# Fitting an antibody to a lysine-rich site on UPF0251 protein PCNPT3_11310

How does an antibody grip a surface where lysines lie among hydrophobic side chains? Each lysine offers both a positive charge and a hydrocarbon stem, and burying that charge without a partner is costly. This is the problem posed by our target, UPF0251 protein PCNPT3_11310 from Psychromonas.

Target sequence: MRPKIKRHICPERGATFKAFKPNGIPLSKLKKIVLQKDELEAVRLVDMEALSQQDAALQMQISRQTFANILKASRKKITSALVLGGALFLETKEGYEQ

Starting antibody Fv: VH: EVQLVQSGAEVKKPGSSVKVSCKASGYSFSRSTISWVRQAPGQGLEWMGEIFILPDTIYYAQKFQGRVTITADESTSTAYMELSSLRSEDTAVYYCAREESFQIPALYWGQGTLVTVSS VL: NFMLTQPHSVSESPGKTVTISCTRSSGNIGGNMVQWYQQRPGSAPTTVIYRGDERPSGVPDRFSGSIDSSSNSASLTISGLKTEDEADYYCQSGDVYGRSKVFGGGTKLTVL

All structures and binding outcomes here are computed, not measured. Numbering is sequential along each chain. Residues marked heavy or light belong to the antibody, and all others to the target. Each design is built on the best so far, the template, and compared with it.

## Heavy Gln103→Pro + light Tyr97→Ser

Do these replacements leave binding increased, decreased or unchanged?

Prediction: Decreased. In the template, heavy Gln103 in CDR-H3 hydrogen-bonds to the Leu84 backbone, and light Tyr97 in CDR-L3 rests against Phe17, Val34 and Phe89. The variant cannot be placed reliably. Losing either the amide or the ring could be responsible.

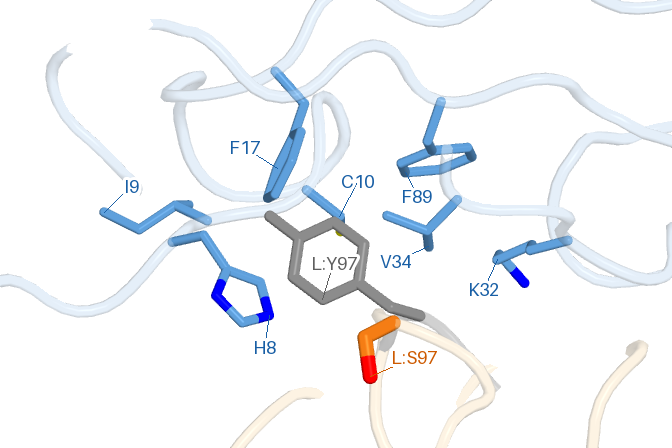
Light Tyr97→Ser overlaid on the template's pose, with the old side chain gray, the new one orange, and target residues including Phe17, Val34 and Phe89 blue. Throughout, dashed lines are the polar contacts of just the one model drawn; the description keeps to bonds found in a majority of the models.

## Light Met33→Leu

After this replacement, does the antibody bind more or less avidly?

Prediction: Less avidly, it seems. Light Met33 in CDR-L1 lies along Lys29, Leu30 and Lys31. Leucine's contacts are uncertain, but its branched shape may follow this loop less well than flexible methionine does.

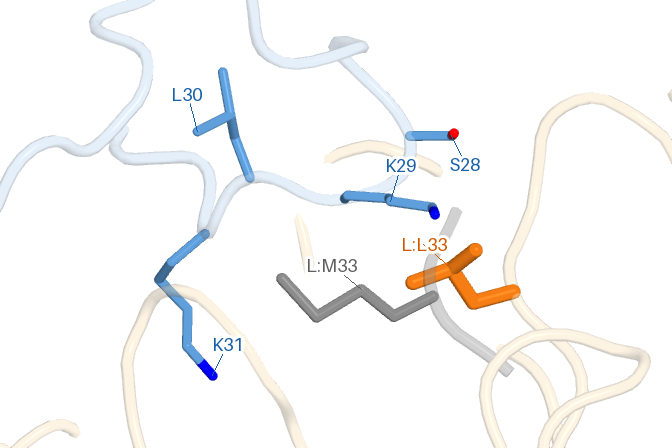
Light Met33→Leu beside target Lys29, Leu30 and Lys31.

## Heavy Pro55→Glu

Is binding worse or better with glutamate here?

Prediction: Worse. Heavy Pro55 in CDR-H2 meets Ile33 and the helix residues Lys76, Lys77 and Ser80. No dependable arrangement emerges for the variant. Despite the nearby positive charges, this spot may chiefly offer hydrocarbon, a poor setting for a carboxylate.

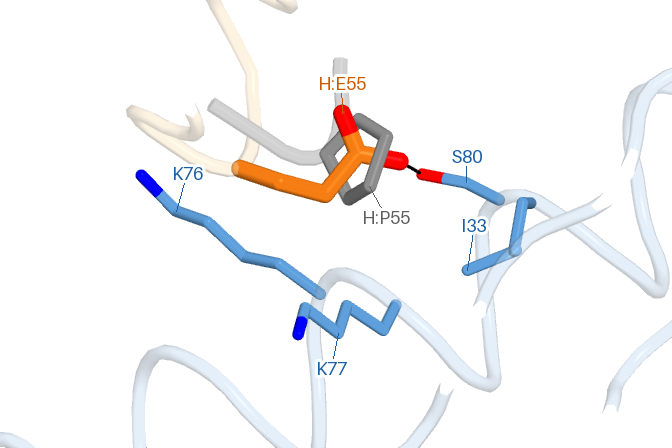
Heavy Pro55→Glu among target Ile33, Lys76, Lys77 and Ser80.

## Light Asn32→Tyr

Does this variant hold the target more tightly?

Prediction: Seemingly not; its grip loosens. Light Asn32 in CDR-L1 only grazes Ser28 and Lys32. A large ring might crowd the loop, but the variant's placement is too uncertain to tell.

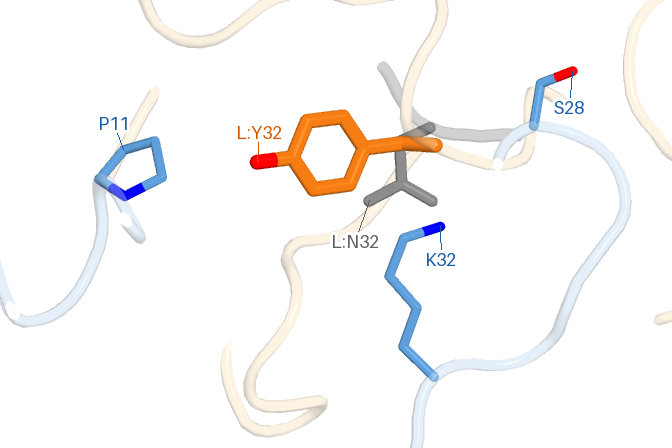
Light Asn32→Tyr near target Pro11, Ser28 and Lys32.

## Heavy Leu54→Arg

How would you classify binding with arginine here: increased, decreased or unchanged?

Prediction: Decreased. Heavy Leu54 in CDR-H2 leans on Lys76. Arginine's contacts are unresolved, though repulsion from that lysine is a plausible cost.

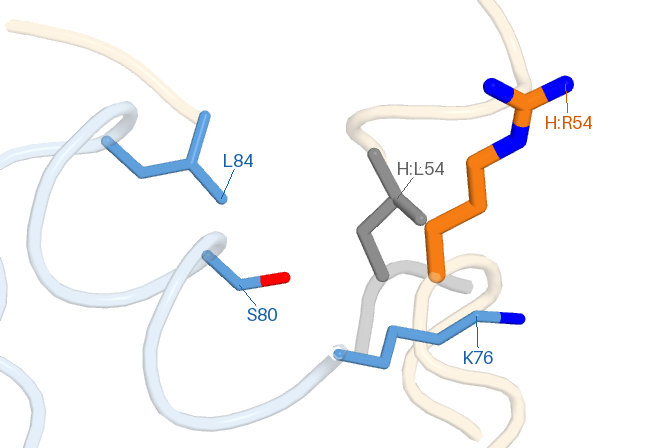
Heavy Leu54→Arg overlaid on the template's pose, near target Lys76, Ser80 and Leu84.

## Light Gly31→Asp

With aspartate here, is the target bound more or less avidly?

Prediction: More avidly, it seems. This CDR-L1 position keeps its backbone hydrogen bond to Lys32 and now has a side chain touching Leu27. That added contact may explain the gain, although heavy Pro55 loses touch with Ile33. This design becomes the template.

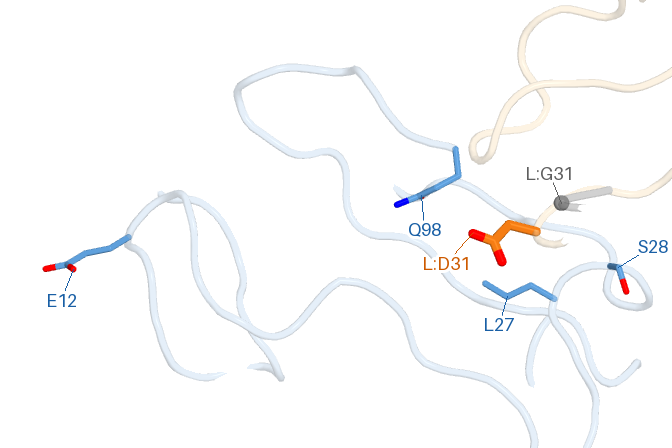
Light Gly31→Asp beside target Leu27 and Ser28.

## Light Met33→Asn

Does asparagine make binding worse or better?

Prediction: Far worse. Methionine's fit against Lys29, Leu30 and Lys31 gives way to a complex with no trustworthy geometry. With leucine also unfavorable, both reach and nonpolar character probably matter, and asparagine gives up both.

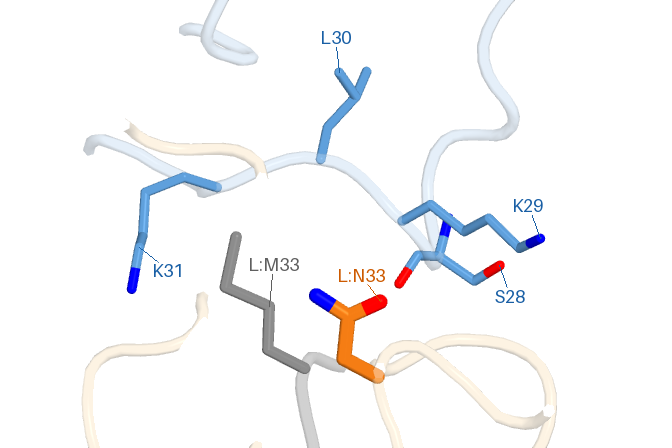
Light Met33→Asn beside target Lys29, Leu30 and Lys31.

## Heavy Glu99→Asp + heavy Phe102→Gly

Does this CDR-H3 pair tighten the antibody's hold?

Prediction: Seemingly not; the hold weakens. Heavy Glu99 forms a salt bridge with Lys31, whereas the shorter aspartate finds no lasting partner on the target. Heavy Phe102 covers Lys31, Ile33, Leu84 and Gly86, whereas glycine merely brushes Lys31. Either loss, or both, could explain the result.

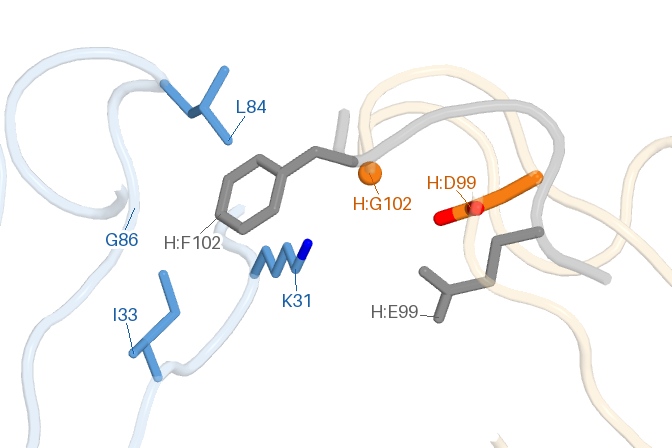
Heavy Glu99→Asp + heavy Phe102→Gly with target Lys31, Ile33, Leu84 and Gly86.

## Heavy Phe52→Ile

Is binding increased, decreased or unchanged by isoleucine?

Prediction: Increased. Neither the template's phenylalanine nor the isoleucine touches the target consistently from this CDR-H2 position. Elsewhere, light Tyr97 trades contact with Phe89 for Phe17. The contacts do not explain the gain. This design becomes the template.

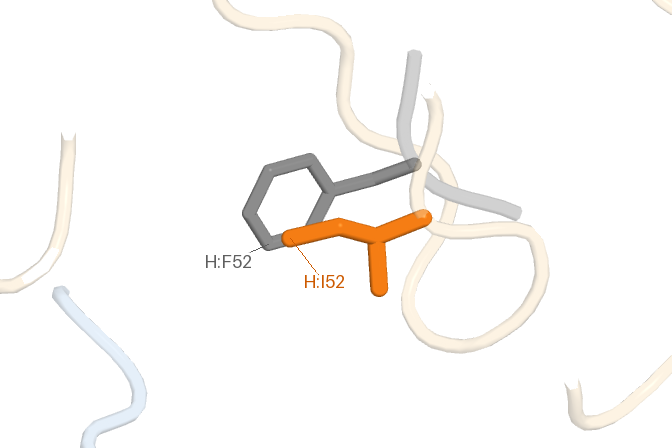
Heavy Phe52→Ile, with no target residue close enough to draw.

## Heavy Pro55→Leu + light Val96→Ser

After both replacements, does the antibody bind more or less avidly?

Prediction: More avidly, it appears. Heavy Leu55 keeps the contacts with Lys76 and Lys77 and also reaches Ile33. In CDR-L3, light Ser96 retains valine's backbone hydrogen bond to Lys32. Fuller hydrophobic packing is a plausible reason, but neither replacement is tested alone. Both enter the template.

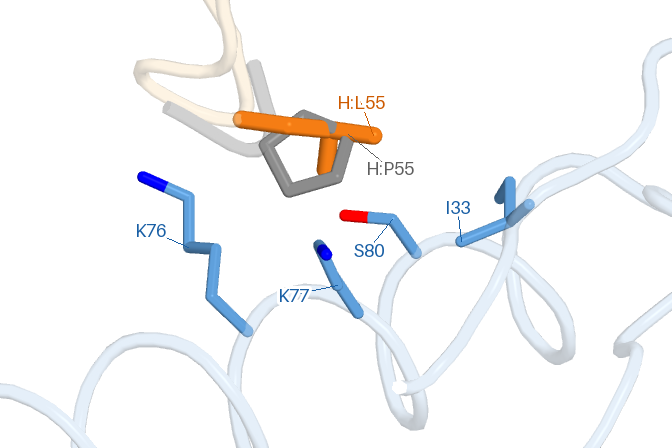
Heavy Pro55→Leu among target Ile33, Lys76 and Lys77.

## Light Ser26→His

Is binding worse or better with histidine?

Prediction: Neither; it is about the same. Neither residue engages the target steadily from this part of CDR-L1, so serine stays.

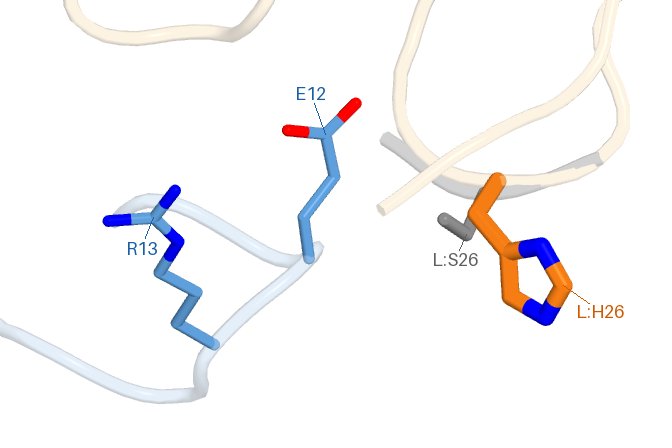
Light Ser26→His with target Glu12 and Arg13.

## Heavy Gln103→Trp

Does the tryptophan variant hold on more tightly?

Prediction: Seemingly not; its grip stays similar. Tryptophan, which like glutamine can donate a hydrogen bond, preserves the bond to the Leu84 backbone. It also lies against that leucine, without evident benefit. Glutamine stays.

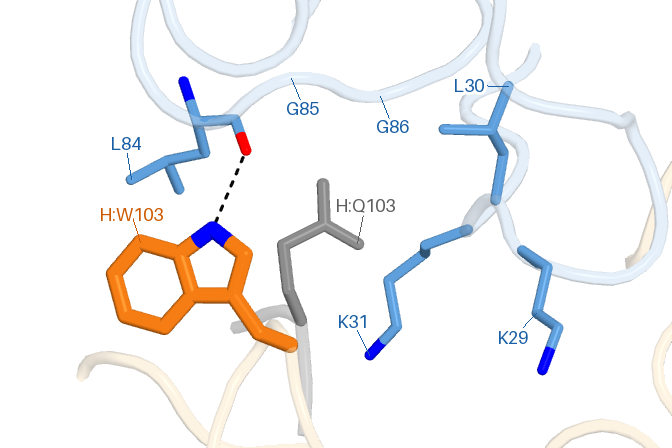
Heavy Gln103→Trp near target Leu84, Gly85 and Gly86.

## Light Asp31→Thr

Would you call binding with threonine increased, decreased or unchanged?

Prediction: Essentially unchanged. Threonine keeps both the Leu27 contact and the backbone bond to Lys32, suggesting that aspartate's advantage over glycine does not depend on charge. The template retains aspartate.

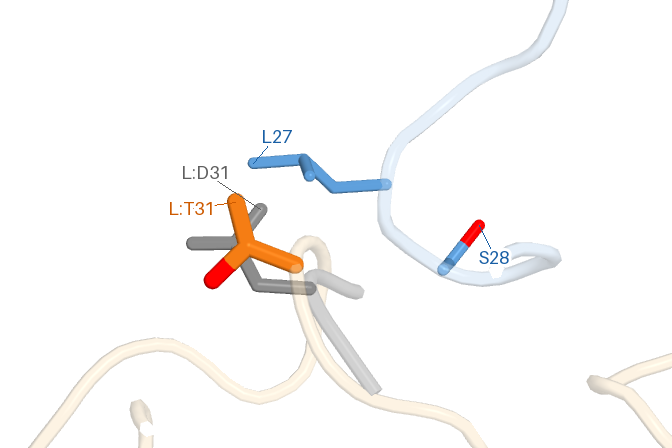
Light Asp31→Thr beside target Leu27 and Ser28.

## Heavy Arg31→Met

Does methionine make the antibody bind more or less avidly?

Prediction: Apparently neither; binding looks unchanged. Arginine in CDR-H1 only skims Leu84, while methionine settles against it. The closer contact brings no clear reward and is not carried forward.

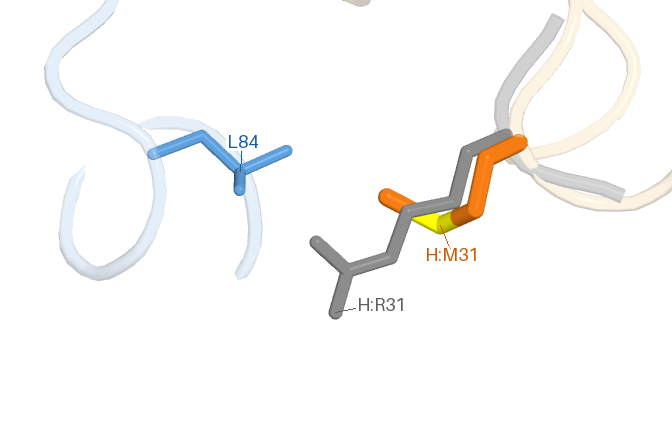
Heavy Arg31→Met beside target Leu84.

## Light Tyr97→Arg

Is binding worse or better with arginine in place of the ring?

Prediction: Neither; it is much the same. Tyrosine touches Phe17 in this template, and arginine touches Phe17, Val34 and Phe89. Its long stem and flat tip may stand in for an aromatic ring. Tyrosine stays.

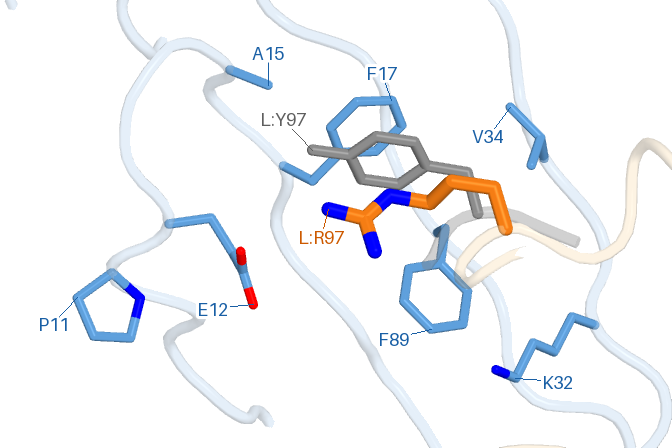
Light Tyr97→Arg among target Phe17, Val34 and Phe89.

## Heavy Glu99→Leu + light Arg99→Trp

Does this design grip the target more tightly?

Prediction: Seemingly not; its grip slackens. Heavy Leu99 loses the salt bridge to Lys31 and makes no stable target contact. Light Trp99 in CDR-L3 still meets Val34 and adds Ile9, Cys10 and Pro11, but gives up arginine's salt bridge to Glu91. The antibody also shifts on the target. The lost charge pairs may outweigh the new packing, though the replacements cannot be judged separately.

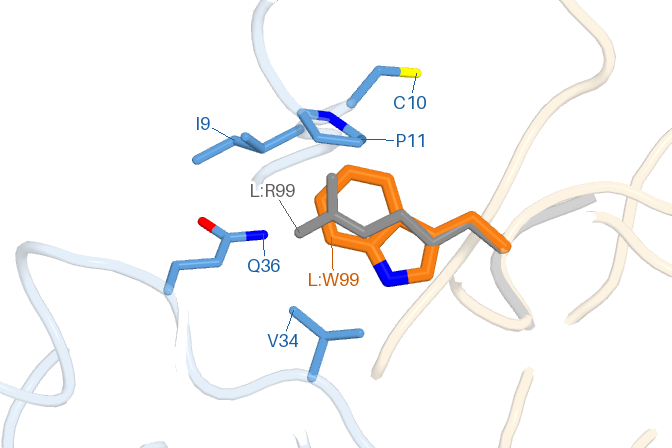
Light Arg99→Trp near target Ile9, Cys10, Pro11 and Val34, with the template overlaid on the new pose.

## Heavy Leu54→Tyr

Does tyrosine leave binding increased, decreased or unchanged?

Prediction: About unchanged. Leucine's packing against Lys76 becomes glancing contact with Lys31, Lys76, Ser80 and Leu84. Heavy Asp56 gains a salt bridge to Lys76, heavy Phe102 reaches Gly86 and light Met33 reaches Lys31, while heavy Leu55 loses Lys76. These changes may roughly cancel. Leucine stays.

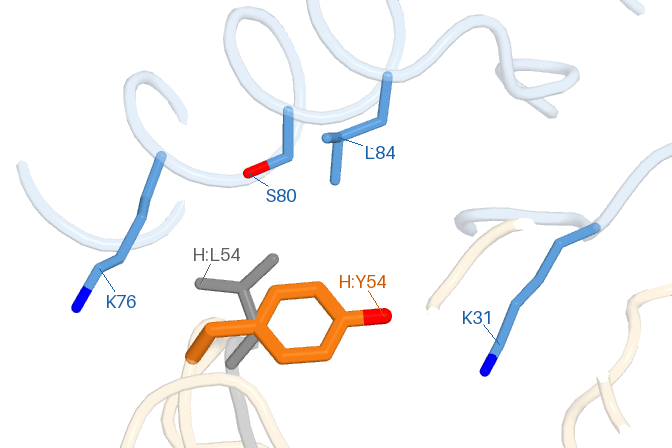
Heavy Leu54→Tyr among target Lys31, Lys76, Ser80 and Leu84.

## What does this target want from a binder?

The best design carries light Gly31→Asp + heavy Phe52→Ile + heavy Pro55→Leu + light Val96→Ser. It is predicted to bind far better than the start, with moderate confidence in its modelled interface.

Final sequence: VH: EVQLVQSGAEVKKPGSSVKVSCKASGYSFSRSTISWVRQAPGQGLEWMGEIIILLDTIYYAQKFQGRVTITADESTSTAYMELSSLRSEDTAVYYCAREESFQIPALYWGQGTLVTVSS VL: NFMLTQPHSVSESPGKTVTISCTRSSGNIGDNMVQWYQQRPGSAPTTVIYRGDERPSGVPDRFSGSIDSSSNSASLTISGLKTEDEADYYCQSGDSYGRSKVFGGGTKLTVL

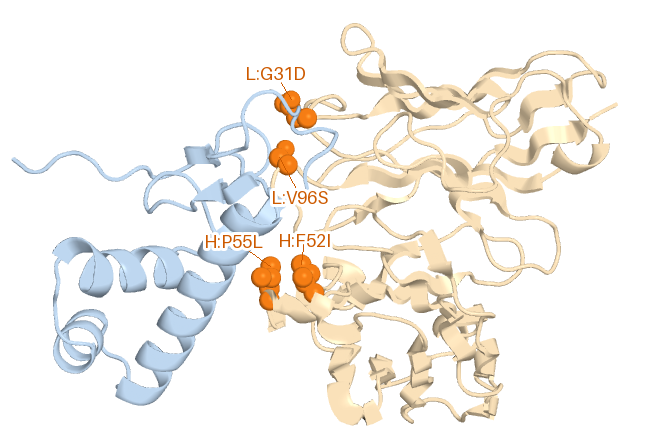
The whole final complex, with the target pale blue, the antibody pale orange, and side chains that differ from the start as orange spheres.

The predictions favor meeting the target's lysines with both charge and packing. Lys31 pairs with heavy Glu99, hydrogen-bonds to heavy Thr33 and lies against heavy Phe102, whose ring also covers Ile33 and Leu84. Lys29 pairs with light Asp53 and light Glu54 and contacts light Arg51, all untested positions, while flexible light Met33 lies alongside. At Lys76 and Lys77, uncharged, largely hydrophobic partners are favored: leucine or tyrosine at heavy 54, and leucine at heavy 55.

Around these, the favored designs have a small side chain at light 31 against Leu27, backbone bonds from light 31 and light 96 to Lys32, and a hydrogen-bond donor at heavy 103 for Leu84. They keep a large side chain at light 97 against Phe17 and arginine at light 99 opposite Glu91. Isoleucine is preferred to phenylalanine at heavy 52, for unclear reasons.

The predictions argue against leucine or asparagine at light 33, tyrosine at light 32, arginine at heavy 54 and glutamate at heavy 55. Paired replacements also caution against stripping away salt bridges or trading interface rings for tiny residues. Extra contact alone does not ensure better predicted binding.